# Designing an antibody against an acidic face of glutaredoxin 2

How can an antibody grip a surface where negative charges lie among hydrophobic side chains and exposed backbone? Covering a polar group costs it its water, so a binder must offer replacement partners while fitting the greasy patches nearby. Glutaredoxin 2 from Actinomycetes poses this problem. All structures and binding effects described here are computed, not measured.

Target sequence: MKATLGITLIGRQGCHLCEEAQNILAGVIARFAAENPLIEYVIDDVDVDSDLELRDKYSDEVPVLLINGQQVAFLKFDADRIYSRLGDFAKN

Starting antibody Fv: VH: QVQLVQSGAEVKKPGASVKVSCKVSGYTFRRRLVHWVRQAPGKGLEWMGGFDPLEFKIIYAQKFQGRVTMTEDTSTDTAYMELSSLRSEDTAVYYCATRVPGSYGLWILDPWGQGTLVTVSS VL: QSVVTQPPSVSAAPGQKVTISCSGSSSNIGGSYVSWYQQLPGTAPKLLIYDDNQRPSGIPDRFSGSKSGTSATLGITGLQTGDEADYYCGTWDSSLGAYVFGGGTKLTVL

Numbering is sequential along each chain. In the starting model, the heavy chain lies along the target strand from Y41 to D47, while the light chain meets the following loop and helix. Each round mutates the reference, meaning the best design so far.

## 1. What do heavy-chain F56M, G102S and S103D do?

Predicted binding is greatly reduced, and the starting design remains the reference. Heavy-chain F56 originally rests on target G6 and N68, while the other two positions graze target D45. The variant cannot be placed reliably, so repulsion between the new aspartate and D45 is only a possibility.

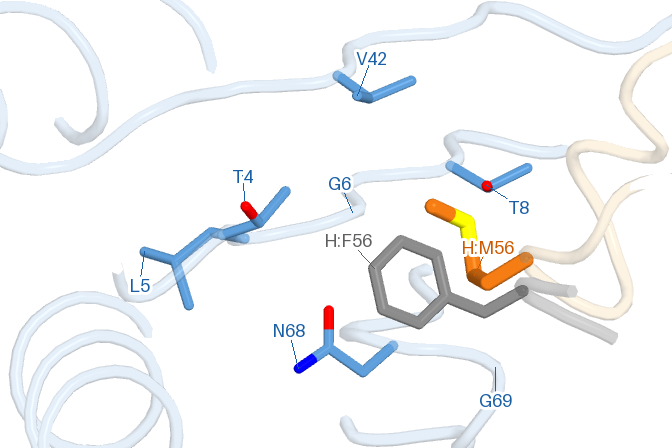
Heavy-chain F56M is shown with the old side chain gray, the new one orange, and target residues, including G6 and N68, blue. Dashes in these pictures mark polar contacts in a single prediction; the text counts only contacts that most of the models share.

## 2. How do heavy-chain G102E and L106I fare with light-chain S32D?

The calculation strongly disfavors them. In the reference, these positions lie beside target D45, V46 and D51, respectively. No dependable structure emerges, but putting acids beside acids plausibly contributes.

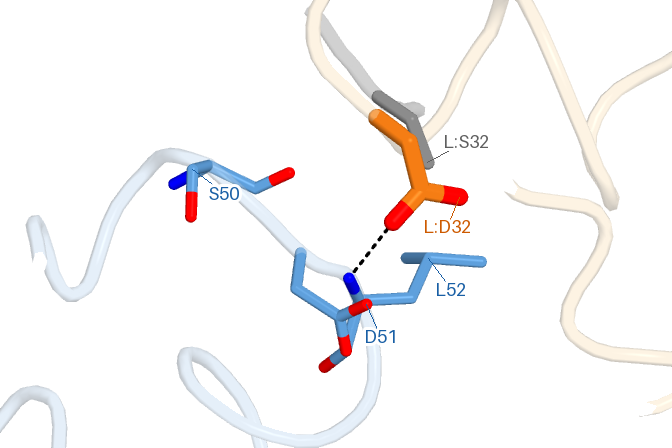
Light-chain S32D appears beside target S50, D51 and L52.

## 3. What follows from heavy-chain F29G and R30N with light-chain S32N?

Predicted binding is improved, and all three enter the reference. Both asparagines keep the earlier packing and add hydrogen bonds to the target backbone, heavy-chain N30 at I43 and light-chain N32 at L52. Heavy-chain G29 gives up most of the phenylalanine's contact with target Y41 and I43. Short amides suit exposed backbone and may outweigh that loss, though no mutation is tested alone.

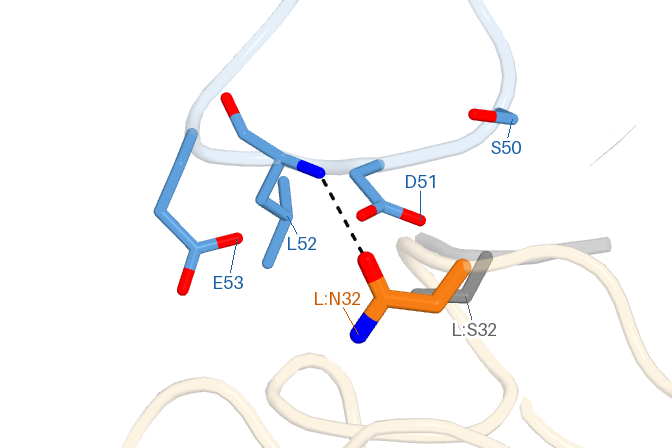
Light-chain S32N is drawn with target S50 through E53.

## 4. What about heavy-chain P53K with light-chain G31S and S94L?

Computed binding goes down sharply. In the reference, heavy-chain P53 skims target T8 and D44, the backbone of light-chain G31 bonds to target L52 and R55, and light-chain S94 bonds to target E53. Leucine lacks serine's hydroxyl, but without a reliable model the cause stays open.

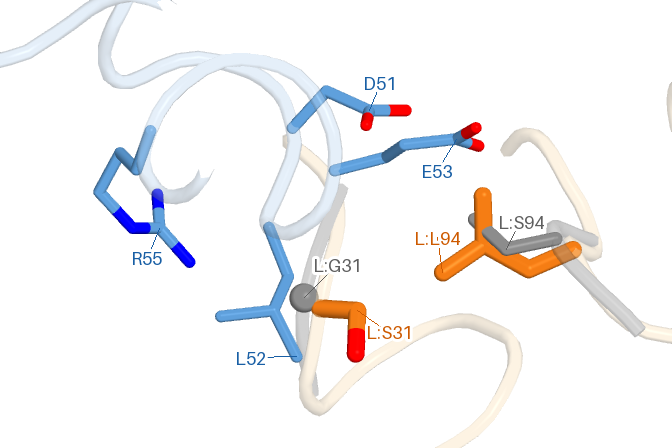
Light-chain G31S and S94L are shown near target L52, E53 and R55.

## 5. How do heavy-chain F56E, V100N, S103H and Y104H perform?

They are predicted to diminish binding greatly. Heavy-chain H103 trades a backbone bond to target D45 for broader packing, heavy-chain H104 keeps the bond to target D47, and position 100 still makes no steady contact. Heavy-chain E56 loses target G6, while heavy-chain N30 and R31 lose their bonds to the target strand. That loosened strand may explain the decline.

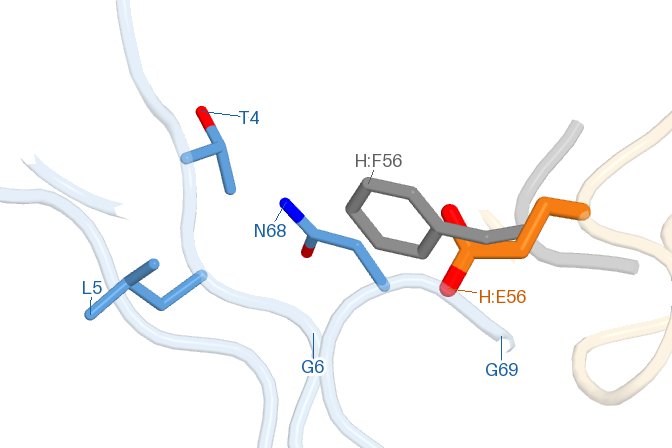
Heavy-chain F56E appears with target T4, G6 and N68.

## 6. What happens with heavy-chain G105T and L106Y plus light-chain G31F?

The combination is computed to be highly unfavorable. Beforehand, these positions brush target S50, rest on V46, and bond to L52 and R55, respectively. Every replacement is larger, so crowding is plausible, although the variant's placement is uncertain.

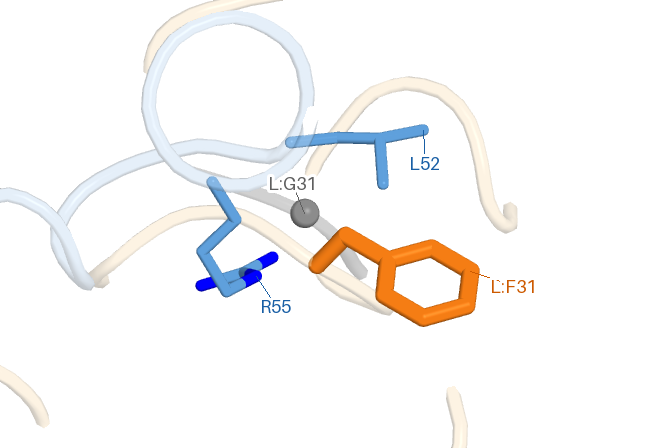
Light-chain G31F is drawn beside target L52 and R55.

## 7. Does heavy-chain R99G with light-chain S26N and N32Q change the prediction?

Yes, predicted binding is much reduced. Glycine cannot keep heavy-chain R99's salt bridge to target D44, and glutamine may be too long for light-chain N32's bond to target L52, which light-chain S26 only grazes. No trustworthy complex is available to check these ideas.

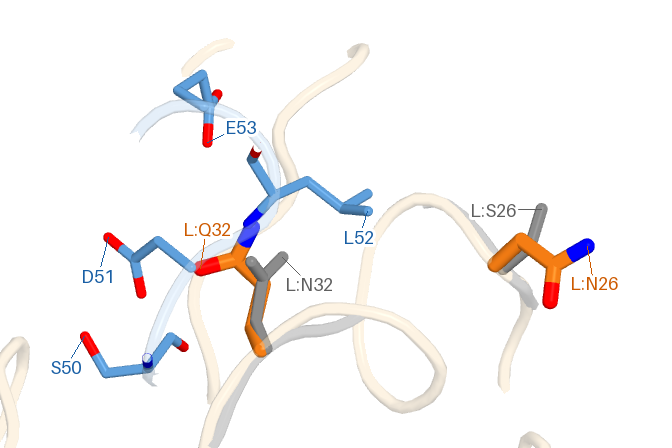
Light-chain N32Q and S26N are laid onto the earlier design's pose near target D51 and L52.

## 8. What comes of heavy-chain L106I with light-chain S26G, N32Y and S94Y?

Computed binding drops steeply. Heavy-chain I106 still touches target V46, and light-chain G26 loses only a glancing contact. Both tyrosines pack against the target, but the hydrogen bonds their predecessors made to L52 and E53 disappear. Bulk may be a poor substitute for polar pairing here.

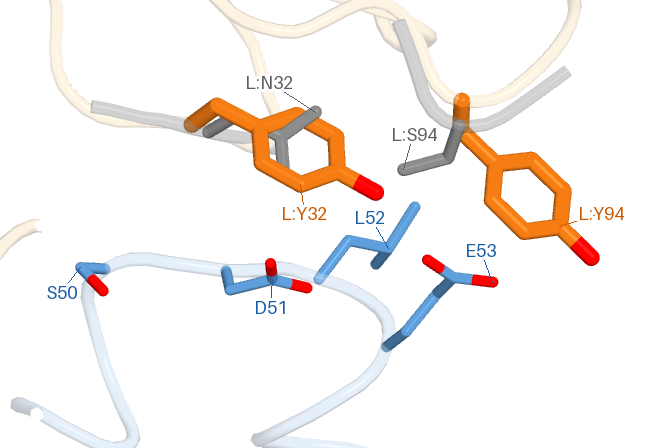
Light-chain N32Y and S94Y appear with target D51, L52 and E53.

## 9. What does heavy-chain W107Q do alone?

Predicted binding is reduced. Tryptophan's hydrogen bond to target D51 gives way to glutamine's packing and backbone bond at target S50. The rigid ring may present its donor at less cost than a flexible amide does.

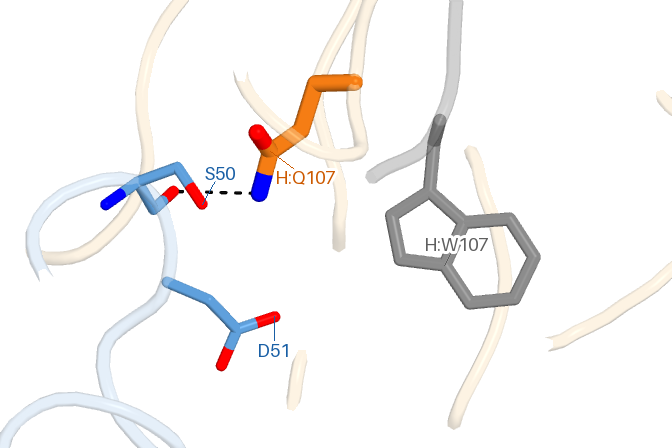
Heavy-chain W107Q is shown beside target S50 and D51.

## 10. How do heavy-chain G105N and L106G combine with light-chain Y33D and S94F?

The set is strongly disfavored by the calculation. It removes the leucine on target V46 and the hydroxyl at target E53, enlarges a glycine near S50, and replaces a tyrosine touching target D47 and D49 with an acid. Lost packing and repulsion are reasonable guesses, since no clear binding arrangement emerges.

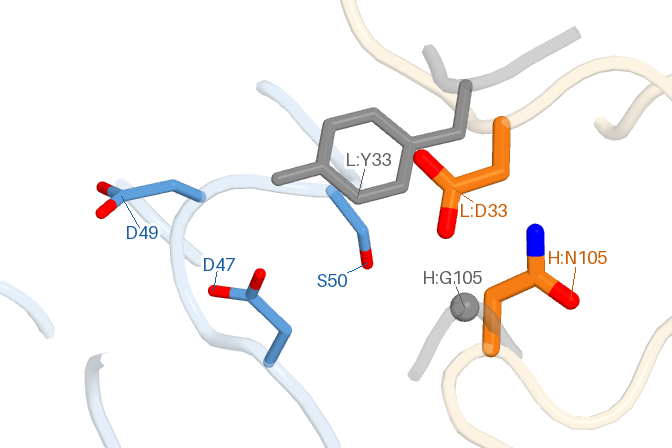
Light-chain Y33D and heavy-chain G105N are drawn with target D47, D49 and S50.

## 11. What is the effect of heavy-chain G29S, F51V and G102R?

Computed binding goes down. Heavy-chain R102 gains a salt bridge to target D45, heavy-chain S29 touches target V42, and position 51 stays out of contact. However, heavy-chain N30 and R31 again lose their strand hydrogen bonds, which may cost more than the charge pair supplies.

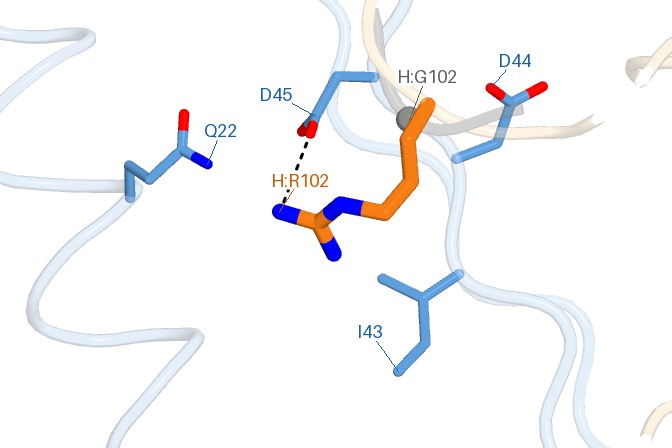
Heavy-chain G102R appears near target D44 and D45.

## 12. Where do heavy-chain L33G, F56Y and G102A lead?

They lead to much lower predicted binding. Glycine abandons leucine's packing on target V42, tyrosine keeps target N68 but loses G6, and alanine loses faint contact with target D44 and D45. Thinner packing across the strands is a likely contributor.

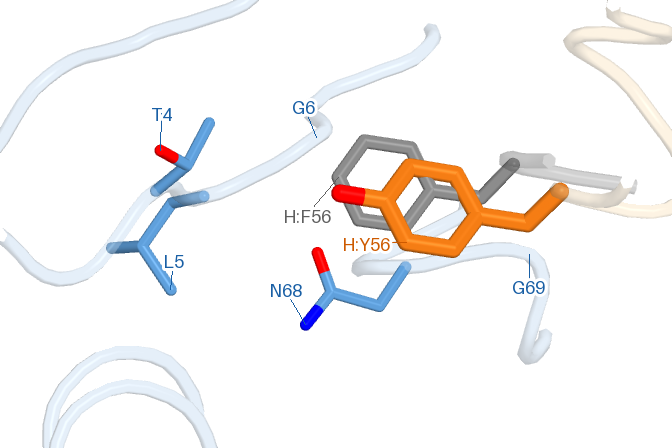
Heavy-chain F56Y is shown with target T4, G6 and N68.

## 13. Does heavy-chain I108T matter?

It is predicted to boost binding and joins the reference. Neither side chain steadily touches the target, so direct contacts do not explain the gain. Elsewhere, heavy-chain P101 settles on target V42 and D44 while heavy-chain W107 loses its bond to target D51, suggesting that the loop shifts.

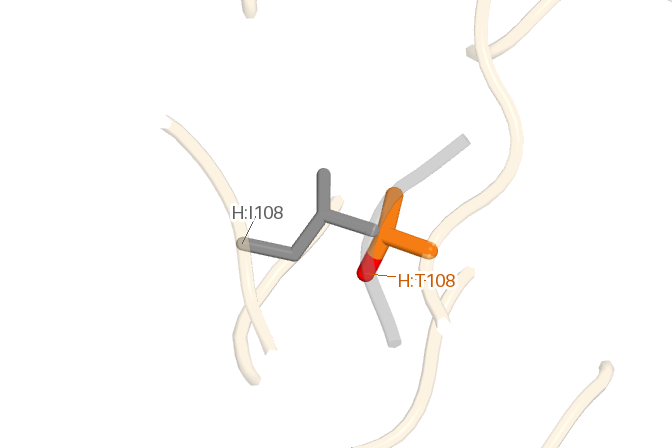
Heavy-chain I108T is shown with no target residue close enough to draw.

## 14. What do heavy-chain G29F, P53I and Y104K do with light-chain Y33S?

Computed binding goes up, and all four carry forward. Restored heavy-chain F29 covers target I29, A33, Y41 and I43, a hydrophobic patch suited to a ring, and heavy-chain I53 rests on target D44. Heavy-chain K104 bonds through its backbone to target D47 and S50, where the reference's tyrosine has no steady contact. Light-chain S33 sheds tyrosine's side-chain contacts but keeps the backbone bond to target S50. The credit cannot be divided among them.

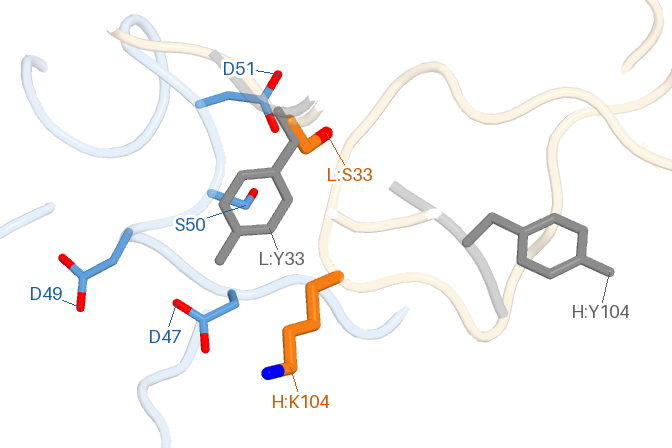
Light-chain Y33S and heavy-chain Y104K appear with target D47, D49, S50 and D51.

## 15. How do heavy-chain F29L, N30R, R31A and K104R compare?

Predicted binding is far below the reference's. The new arginines form salt bridges to target E40 and D47, but heavy-chain positions 29 to 31 release the hydrophobic patch and their strand hydrogen bonds. As in round 11, added charge pairs appear not to compensate.

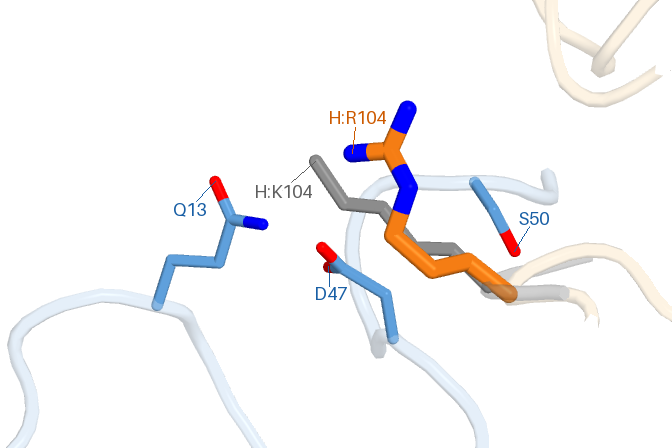
Heavy-chain K104R is drawn near target Q13, D47 and S50.

## 16. What about heavy-chain F56E with light-chain S26N and G31L?

These mutations are computed to be very unfavorable. In the reference, heavy-chain F56 covers target T4, G6 and N68, while light-chain S26 skims target L52 and light-chain G31 bonds to its backbone. The variant has no credible docked structure, as in the other rounds replacing this glycine, hinting that a side chain fits poorly there.

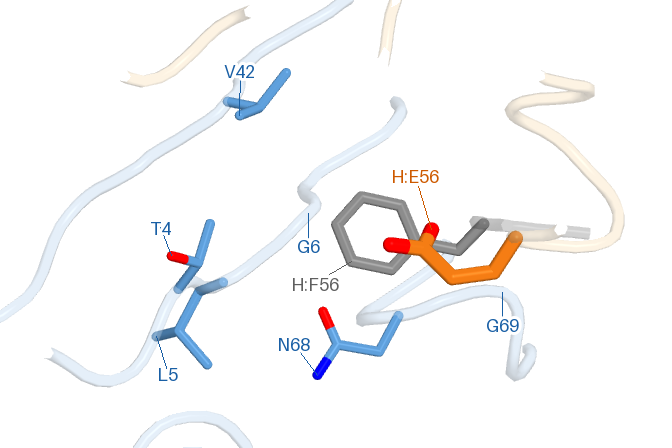
Heavy-chain F56E is shown among target T4, G6, V42 and N68.

## 17. What does heavy-chain L106F change?

It is predicted to diminish binding severely. Phenylalanine still touches target V46 and D51, but loses leucine's contact with target L54 and its backbone bond to D51. Both residues are hydrophobic, so shape probably makes the difference.

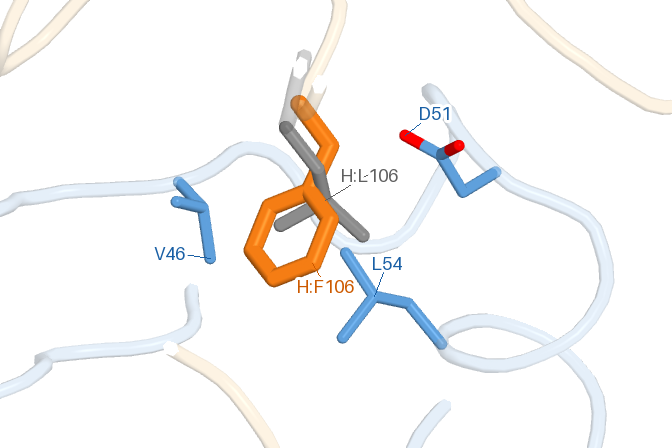
Heavy-chain L106F appears beside target V46, D51 and L54.

## 18. How does heavy-chain R31Y fare?

Computed binding falls a long way. Tyrosine retains contact with target E40 but loses V42 and the backbone bond to Y41, while heavy-chain F29 and N30 stop packing against target I43. One side chain apparently helps seat the whole loop.

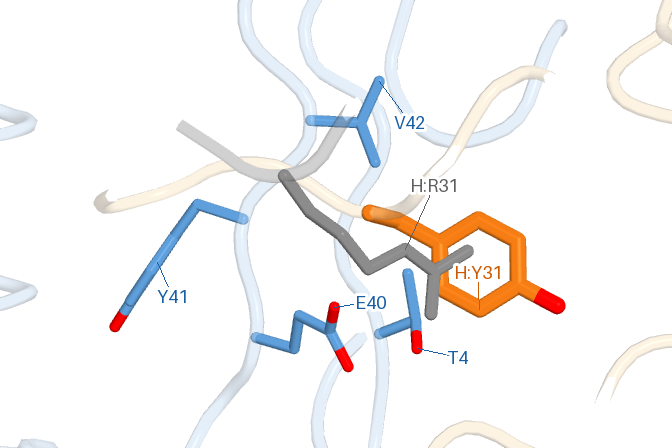
Heavy-chain R31Y is drawn with target E40, Y41 and V42.

## Which design comes out best?

The round 14 design does, with predicted binding greatly improved over the start. It carries heavy-chain R30N, P53I, Y104K and I108T, plus light-chain S32N and Y33S.

Final sequence: VH: QVQLVQSGAEVKKPGASVKVSCKVSGYTFNRRLVHWVRQAPGKGLEWMGGFDILEFKIIYAQKFQGRVTMTEDTSTDTAYMELSSLRSEDTAVYYCATRVPGSKGLWTLDPWGQGTLVTVSS VL: QSVVTQPPSVSAAPGQKVTISCSGSSSNIGGNSVSWYQQLPGTAPKLLIYDDNQRPSGIPDRFSGSKSGTSATLGITGLQTGDEADYYCGTWDSSLGAYVFGGGTKLTVL

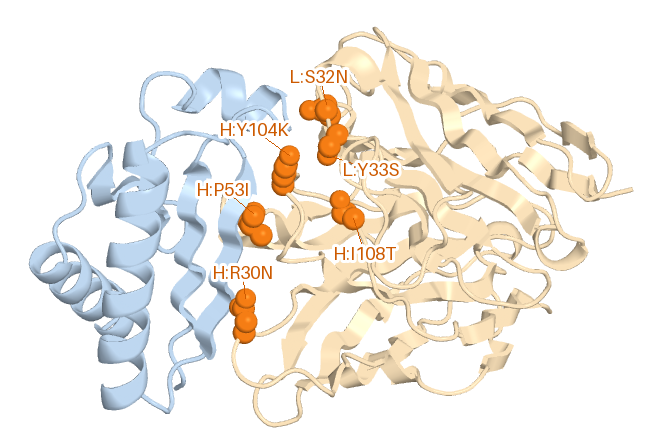
The final complex shows the target in pale blue, the binder in pale orange, and side chains that differ from the start as orange spheres.

## What does this target want from a binder?

The predictions favor backbone hydrogen bonds supported by well-fitted packing. In the heavy chain, that means aromatic F29 on the hydrophobic patch, a short amide at N30 and arginine at R31 along the target strand, and leucine at 106 against target V46 and L54. Single mutations support heavy-chain R31, L106, W107 and T108 over the alternatives tried. Evidence for heavy-chain F29, N30, F56 and the R99 salt bridge comes only from combinations, as does that for compact light-chain G31, N32 and S33 along the target backbone at S50 and L52.

The calculations disfavor combinations that put new acids near the target's aspartates, add bulk at light-chain 31 or 32, or gain salt bridges while losing the hydrogen bonds to target Y41 and I43.